Editing an antibody Fv against a PemK/MazF family toxin

The site posed a mixed chemical problem. It set long, positively charged lysine and arginine side chains among hydrophobic valines, isoleucines and prolines, so a binder had to accommodate charge and cover nonpolar surface in the same small area. The target was a type II toxin-antitoxin system PemK/MazF family toxin from Pseudonocardiales. All structures and binding outcomes described here came from computational prediction, not from measurement.

Target sequence: MIRRGEVWAYKPVIPRPGISTLRLIVSADALNAAEHLNHVLAVHILDQDLESELLAPRIGEHGWALVTTVERVVRSRLIEKVGEATSAEIAQVTNGLRVALALDPPPA

Starting Fv: VH: QVQLQQSGAELVRPGTSVKISCKASGYTSKNYFIGWVKQRPGHGLEWIGDILISSRVTNYNEKFKGKATLTADTSSSTAYMQLSSLTSEDSAVYFCATGYGIRYYWGQGTTLTVSS VL: DIQMTQSSSSFSVSLGDRTTITCKASEDIDEYLAWFQQKPGNAPRLLISGASNLHTGVPSRFSGSGSGKDYTLSITSLQTEDVATYYCQQTFGAIDTFGGGTKLEIK

In silico complex, binder last:
Amino acid sequence: MIRRGEVWAYKPVIPRPGISTLRLIVSADALNAAEHLNHVLAVHILDQDLESELLAPRIGEHGWALVTTVERVVRSRLIEKVGEATSAEIAQVTNGLRVALALDPPPA
Amino acid sequence: QVQLQQSGAELVRPGTSVKISCKASGYTSKNYFIGWVKQRPGHGLEWIGDILISSRVTNYNEKFKGKATLTADTSSSTAYMQLSSLTSEDSAVYFCATGYGIRYYWGQGTTLTVSS
Amino acid sequence: DIQMTQSSSSFSVSLGDRTTITCKASEDIDEYLAWFQQKPGNAPRLLISGASNLHTGVPSRFSGSGSGKDYTLSITSLQTEDVATYYCQQTFGAIDTFGGGTKLEIK
Repeated sequence: MIRRGEVWAYKPVIPRPGISTLRLIVSADALNAAEHLNHVLAVHILDQDLESELLAPRIGEHGWALVTTVERVVRSRLIEKVGEATSAEIAQVTNGLRVALALDPPPA
Repeated sequence: QVQLQQSGAELVRPGTSVKISCKASGYTSKNYFIGWVKQRPGHGLEWIGDILISSRVTNYNEKFKGKATLTADTSSSTAYMQLSSLTSEDSAVYFCATGYGIRYYWGQGTTLTVSS
Repeated sequence: DIQMTQSSSSFSVSLGDRTTITCKASEDIDEYLAWFQQKPGNAPRLLISGASNLHTGVPSRFSGSGSGKDYTLSITSLQTEDVATYYCQQTFGAIDTFGGGTKLEIK
């Protein structure tokens, strides 16, 4: 149902003025499919370009996925799928997350 | 600051429809939900549904599907709720609200009276 | 969807006393719970979010606790301005359902 790379409209649990209501799903599909888990992992899609292809790559016409906003989101508050990132966009986000979390680089 | 201004009280006959409005001001973006709440004397608060102002994505309490229709005018930051096939059970105060959790802003309420 | 039950519809309490108001969810809501105070003729006022986080400007005599399905709102040293109806609301599900309310009265 929920899949990695999907863009969803999300009801924030603790809303603030200006908080994004768009989320790009970044958790693995094995985790997304585990219905007993109340949360999945997502990053915020912002409506302003932060001029960083590494940390905030563009996601189609939806905006910019700031990877440092990675958080758990409540599964039941993902209201509607509104789009999908392309394979290239997902790869860009994956690379930004790898750098931000200091994960090992992929094999050469 | 954020303010929610609702349309005025309505007195209507059974079987008709009514549309009430909620205008938001003081937000710097359109990316927020406006929720709608029904309150009848002795029945407490009932969440009807909500709408994201920017995209007009809606989410309804199952109890109110077919009764309430939520729409919005994104350019004016105005949410609307239409109530159809009115009965005396629809007589209530209706609130719009924005924010989830820590910060809630409520409209002043719109009293709907359905009488023959 | 998620049902919220407040088992007592009203309490009569004395000024200065401690009182607790309970709220039970039909499923585990992982502390995504808010408490509201409402006085007649007014919109509700947020007191507590996230089960225990006191909202800015709310007196410290209010506190919230709980986990899983079971939550409480506590008022210590009850004052006359605390006469109101209190609602819990879950913010875990897609629909933000309320409890039935608990009216607090002074004897």

Residues were numbered sequentially along each chain, and binder residues carry the label VH or VL. Each variant was built on the parent, meaning the best design up to that point, and compared with it.

The first variant was VL Y32->Q. The tyrosine, in CDR-L1, lay against target V13, H39 and V74 and hydrogen-bonded to H39. With glutamine engineered in, the target was predicted to find the binder a looser partner. The complex could not be modelled reliably. Glutamine can form hydrogen bonds, but it probably could not replace the ring's broad nonpolar face.

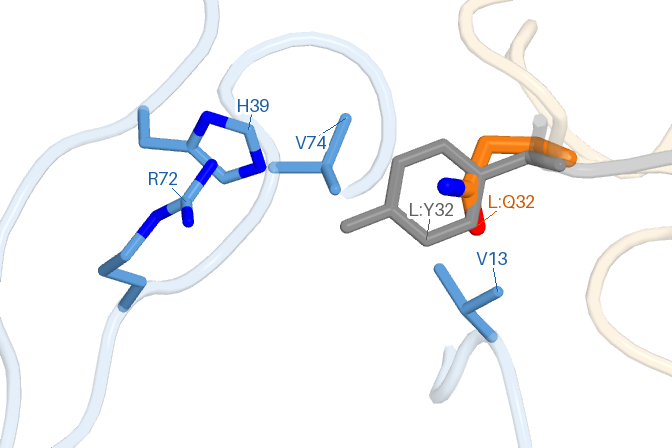
VL Y32->Q beside target V13, H39, R72 and V74, with the old side chain gray, the new one orange and target residues blue. Throughout, dashed lines are the polar contacts of just the one model drawn; the text follows the consensus of the predictions, so the two can differ.

Next came VH F33->H + VL D30->Y + VL A94->V. VH F33 rested on target Y10, K11 and T21, VL D30 grazed target H39, and the backbone of VL A94 hydrogen-bonded to target K11. With these edits made, the binder was predicted to bind far worse. No dependable structure emerged, and the loss could not be assigned to any one edit.

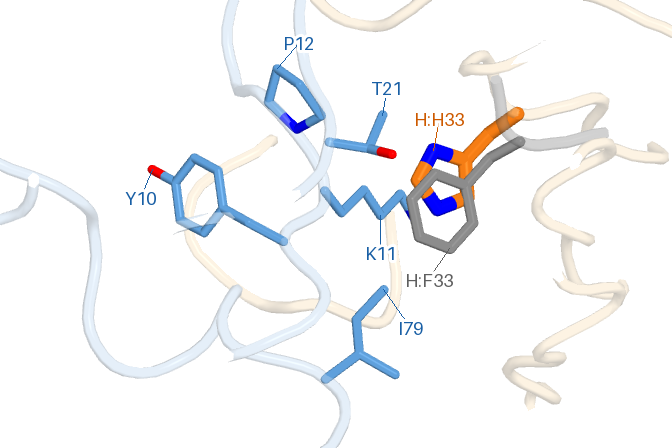
VH F33->H with target Y10, K11, P12, T21 and I79.

VH N59->Y changed a CDR-H2 asparagine that sat against target I79. When it was introduced into the parent, predicted binding was greatly weakened, and the docking became uncertain. A ring might seem a natural neighbour for isoleucine, but there may have been no room for one.

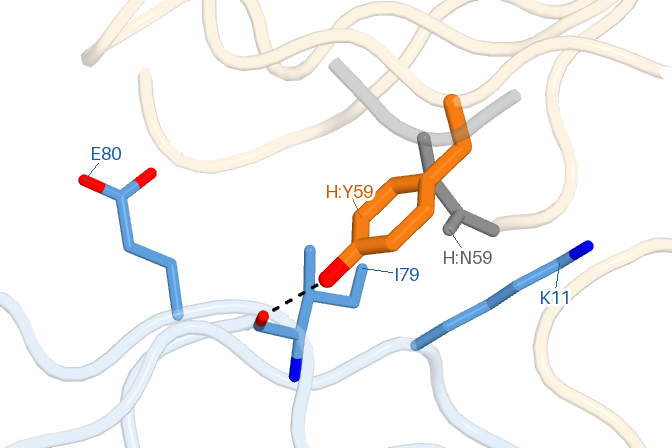
VH N59->Y near target K11, I79 and E80.

VL D96->F replaced the CDR-L3 aspartate that formed salt bridges with target K11 and R77. The target was predicted to find this variant a far looser partner. Its placement was unreliable, plausibly because a bulky, uncharged ring left both positive charges without their shared counterion.

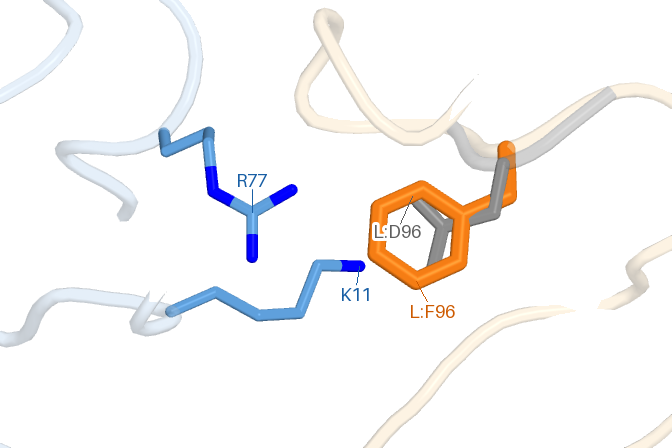
VL D96->F with target K11 and R77.

VH Y100->M altered a CDR-H3 tyrosine that only brushed target P15. With this edit, the binder was expected to bind about equally well. Methionine made similarly faint contact with target P15 and R16, suggesting that little depended on the ring at this stage. The starting design remained the parent.

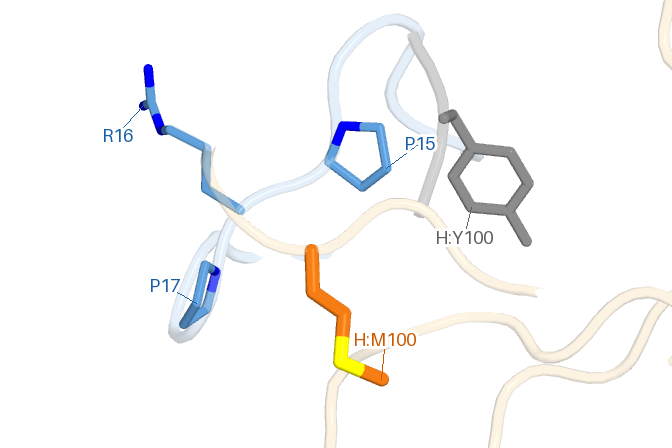
VH Y100->M near target P15, R16 and P17, with the old binder laid onto the new pose.

VL F92->L concerned a CDR-L3 phenylalanine that leaned on target N38 and V74 while its backbone hydrogen-bonded to S76. When leucine was introduced, predicted binding improved. It kept the N38 contact and the backbone bond but no longer lay against V74. The contacts did not explain the gain, though a smaller hydrophobic group may have fitted more easily. This variant became the parent.

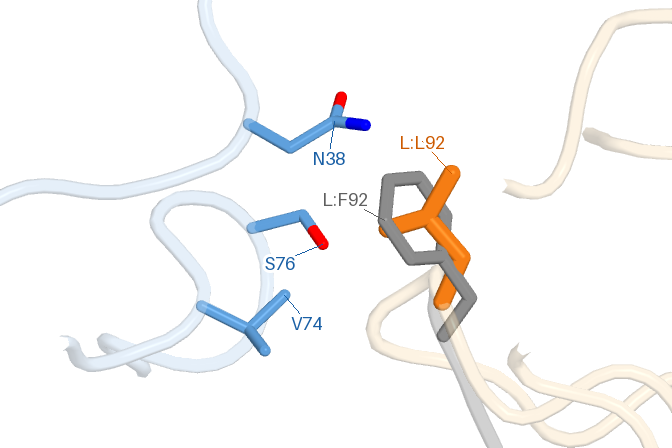
VL F92->L among target N38, V74 and S76.

In VH N59->D + VH Y100->F + VL Y32->V, the old residues touched target I79, the edge of P15, and the V13, H39 and V74 patch, respectively. The target was predicted to find this binder a much looser partner, and no trustworthy complex was obtained. Losing the VL tyrosine was a plausible cause, given the glutamine result, but the edits were not separated.

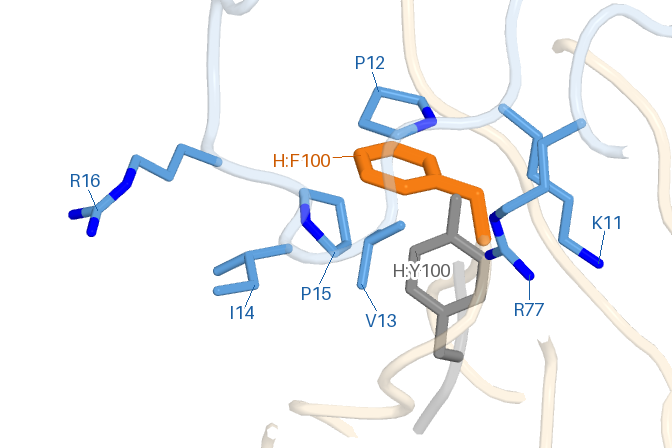
VH Y100->F with target K11, residues P12 to R16, and R77, the variant laid onto the earlier design's pose.

VH D50->N + VL Y32->A + VL A94->V involved the VH aspartate salt-bridged to target K11, the VL tyrosine at target H39, and the VL alanine whose backbone bonded to K11. With these edits, the binder was predicted to bind far worse. Its position could not be established. Removing a charge, removing a ring and adding a branched side chain could each have contributed.

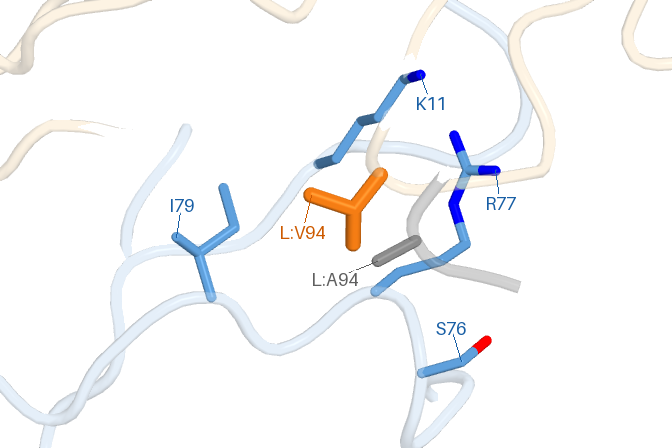
VL A94->V near target K11, S76, R77 and I79.

VH R103->L changed a CDR-H3 arginine with no consistent target contact. When it was introduced, predicted binding weakened. Leucine also stayed clear of the target, although VH Y100 gained contact with target I19, VH I102 with V13, and the VH G101 backbone with R77. These additions did not explain the loss, but they suggested that the arginine influenced how the loop sat.

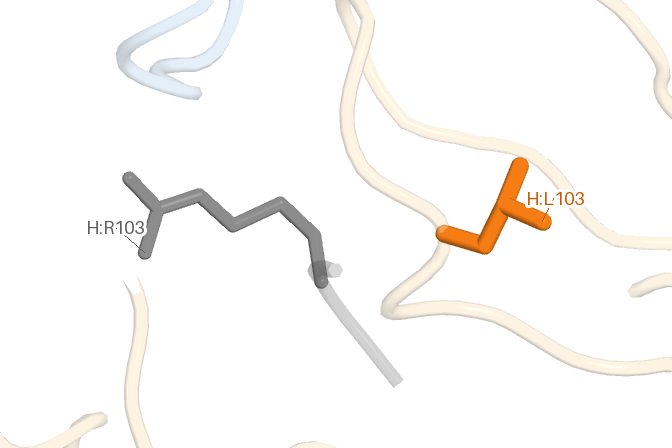
VH R103->L, with the old binder laid onto the new pose and no target residue close enough to draw.

VL A94->S revisited the alanine whose backbone hydrogen-bonded to target K11. The target was predicted to find this variant an essentially unchanged partner. Serine preserved the bond, as might be expected when a small residue replaces another at a backbone contact. The edit was not kept at this point.

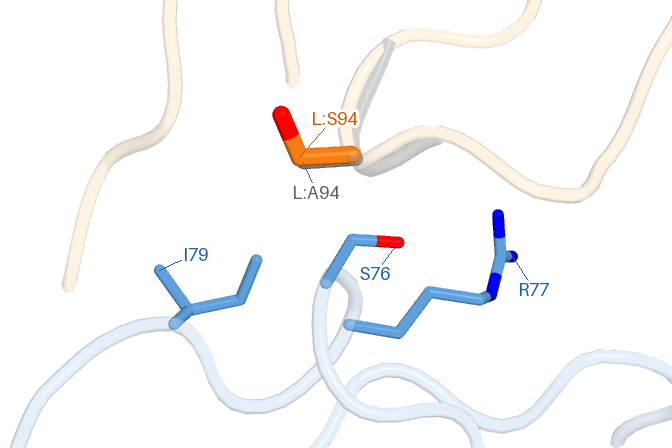
VL A94->S near target S76, R77 and I79.

VL D30->S replaced a CDR-L1 aspartate that lightly touched target N38 and H39. With this edit, the binder was predicted to bind far worse. Serine grazed only N38, and VL L92 lost its own contact with that residue. The aspartate may have helped position neighbouring loops, although such small contact changes hardly accounted for so large a drop.

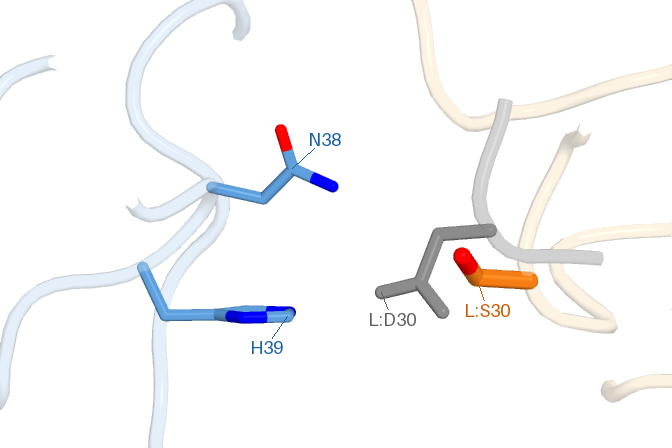
VL D30->S beside target N38 and H39.

VH F33->W changed the CDR-H1 ring that, in this parent, lay against target Y10, K11 and P12. When tryptophan was introduced, predicted binding improved. It contacted target Y10, K11 and I79 and hydrogen-bonded to the Y10 backbone, while VH N31 gained a hydrogen bond to target D47. The indole probably helped by combining a larger nonpolar face with an NH donor that phenylalanine lacks. This became the parent, carrying VL L92 forward.

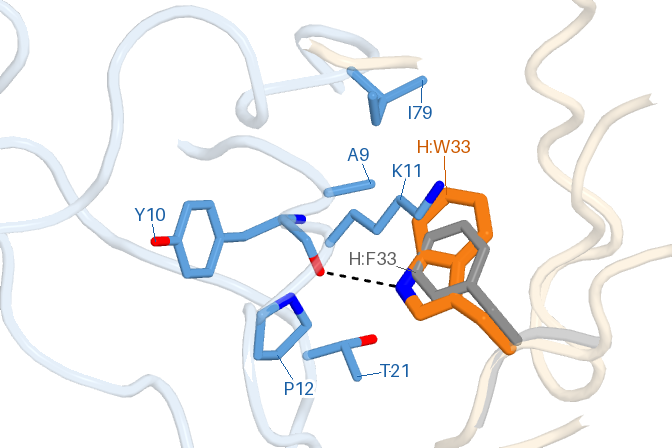
VH F33->W with target A9, Y10, K11, P12, T21 and I79.

VL D96->E lengthened the acid that bridged target K11 and R77. The target was predicted to find this binder a far looser partner. Both salt bridges survived, but the bond between VH N31 and target D47 disappeared. The extra methylene may have shifted the binder. Together with the phenylalanine result, this suggested that size mattered here as well as charge.

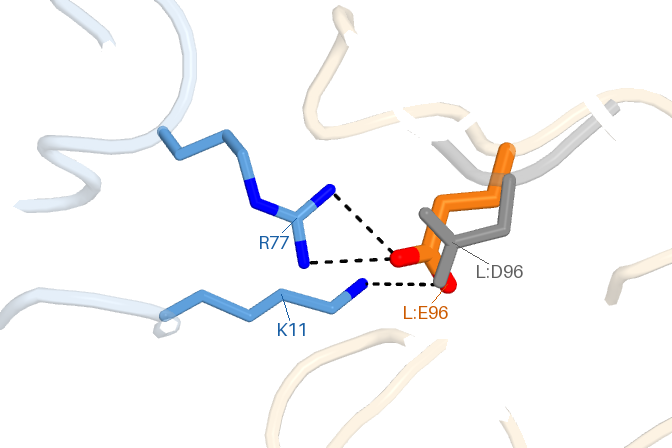
VL D96->E with target K11 and R77.

VL T91->S trimmed a methyl group from a CDR-L3 threonine whose backbone hydrogen-bonded to target R77. With this edit, the binder was expected to bind worse. The bond remained, so the contacts offered no clear explanation. Serine may simply have filled the space less well.

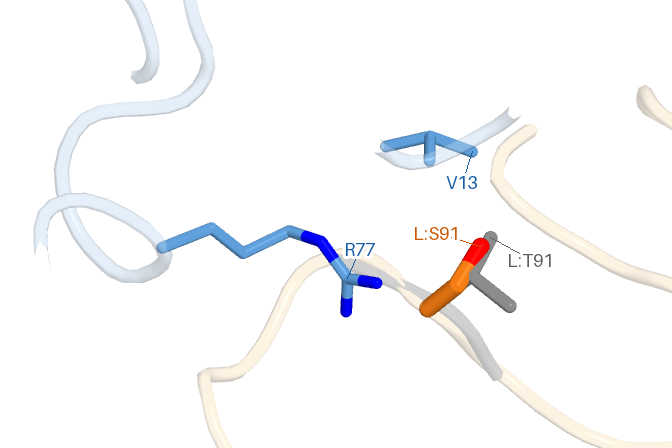
VL T91->S near target V13 and R77.

VH Y104->P replaced a CDR-H3 tyrosine that had no lasting contact with the target. When it was introduced, predicted binding was greatly weakened. Proline nevertheless met target P15, and VH I102 reached V13 and P15. Proline restricts the backbone and removes its NH, so the new contacts may have reflected an unfavorably reshaped loop.

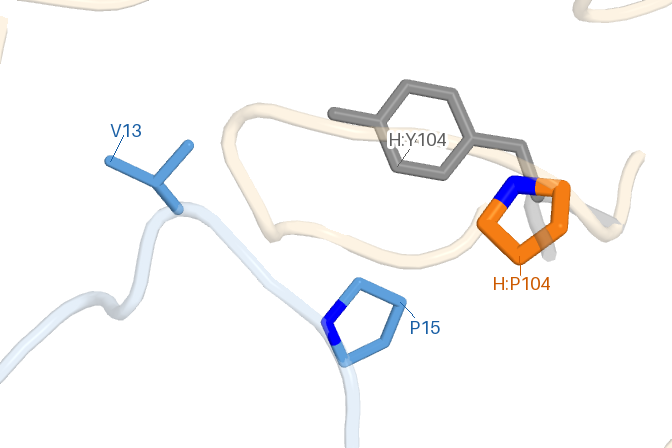
VH Y104->P near target V13 and P15.

In VH V57->G + VL L92->I + VL G93->Y, the valine had covered target A9 and E80, the leucine had met N38 and bonded through its backbone to S76, and the glycine backbone had bonded to R77. The target was predicted to find this variant a much looser partner. No credible arrangement was found. Lost packing or crowding in CDR-L3 could have been responsible.

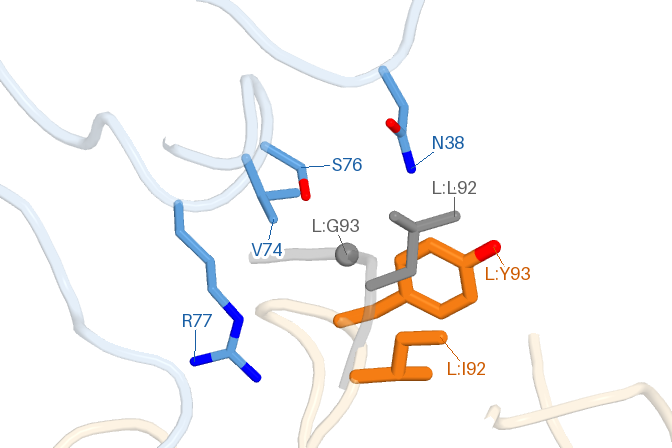
VL L92->I + VL G93->Y with target N38, V74, S76 and R77.

VH Y104->E + VL Y32->W + VL G93->H changed the VH tyrosine that stood off the target, the VL tyrosine against target V13, H39 and V74, and the glycine bonded to target R77. With these edits, the binder was predicted to bind far worse, again without a reliable structure. Both variants that enlarged VL G93 had fared badly, hinting at limited space, but neither isolated that change.

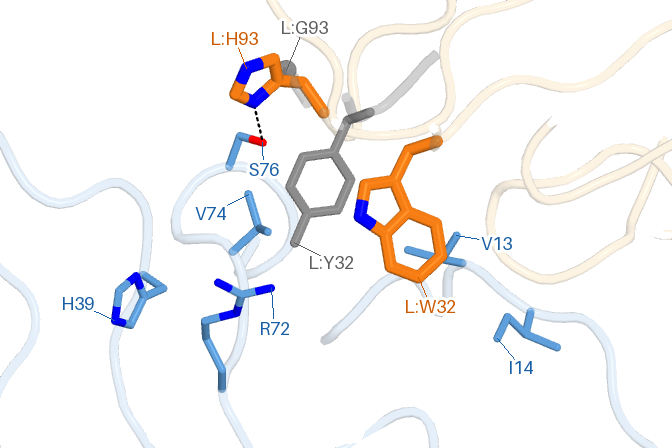
VL Y32->W + VL G93->H with target V13, I14, H39, R72, V74 and S76.

VH G99->D + VL T91->Q + VL A94->S changed a CDR-H3 glycine that skimmed target P15 and the CDR-L3 residues whose backbones bonded to target R77 and K11. When these edits were introduced, predicted binding improved. VH D99 contacted target I14 and formed a salt bridge with R16. VL Q91 lay against target V13 and I14 and hydrogen-bonded to the I14 backbone, while framework residue VL L46 also reached I14. The bonds to R77 and K11 persisted. Fuller engagement of this target loop probably explained the gain. Serine alone had been neutral in an earlier parent, but the aspartate and glutamine could not be credited separately. All three edits were kept.

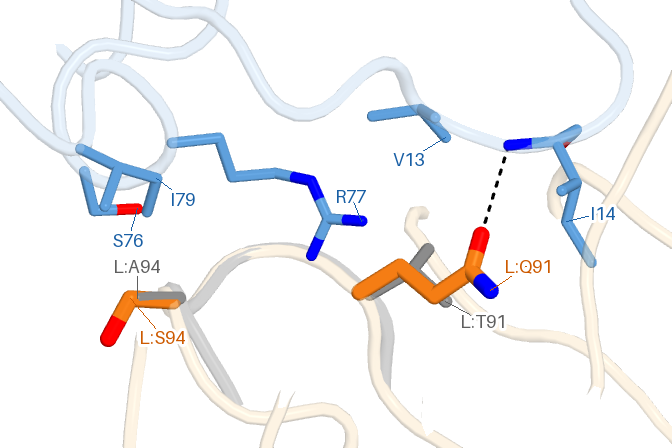
VL A94->S + VL T91->Q with target V13, I14, S76, R77 and I79.

That variant was the best overall, combining VH F33->W + VH G99->D + VL T91->Q + VL F92->L + VL A94->S. Its interface was modelled with confidence, and it was predicted to bind far better than the starting Fv.

Final Fv: VH: QVQLQQSGAELVRPGTSVKISCKASGYTSKNYWIGWVKQRPGHGLEWIGDILISSRVTNYNEKFKGKATLTADTSSSTAYMQLSSLTSEDSAVYFCATDYGIRYYWGQGTTLTVSS VL: DIQMTQSSSSFSVSLGDRTTITCKASEDIDEYLAWFQQKPGNAPRLLISGASNLHTGVPSRFSGSGSGKDYTLSITSLQTEDVATYYCQQQLGSIDTFGGGTKLEIK

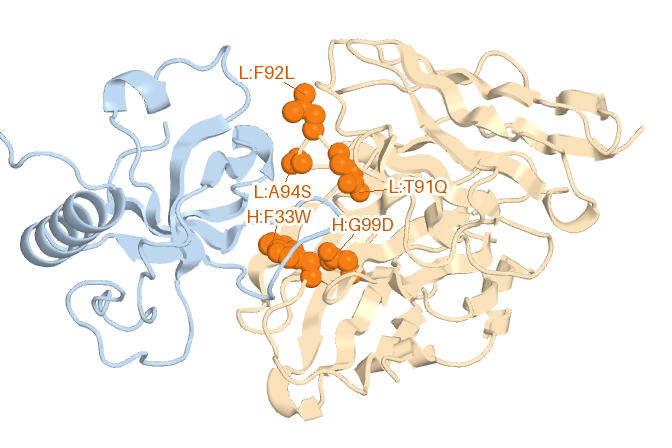
The final complex, with the target pale blue, the binder pale orange and side chains that differ from the start as orange spheres.

The predictions favored a binder that met target K11 and R77 with a short acid at VL 96, supported by VH D50 at K11 and by CDR-L3 backbone bonds to K11, S76 and R77. They favored tryptophan at VH 33, for packing and a bond to the target Y10 backbone, tyrosine at VL 32 over target V13, H39 and V74, and leucine over phenylalanine at VL 92. As a combination, an acid at VH 99 and a long polar side chain at VL 91 suited the target loop from V13 to R16. Either alanine or serine served at VL 94.

The predictions argued against lengthening VL D96 or making it aromatic, shrinking VL 91, and placing tyrosine at VH 59 or proline at VH 104. Bulk at VL 93 was suspect, though tested only in combinations. VL D30 and VH R103 were best left in place despite touching the target little or not at all, and neither added contacts nor preserved salt bridges guaranteed better predicted binding.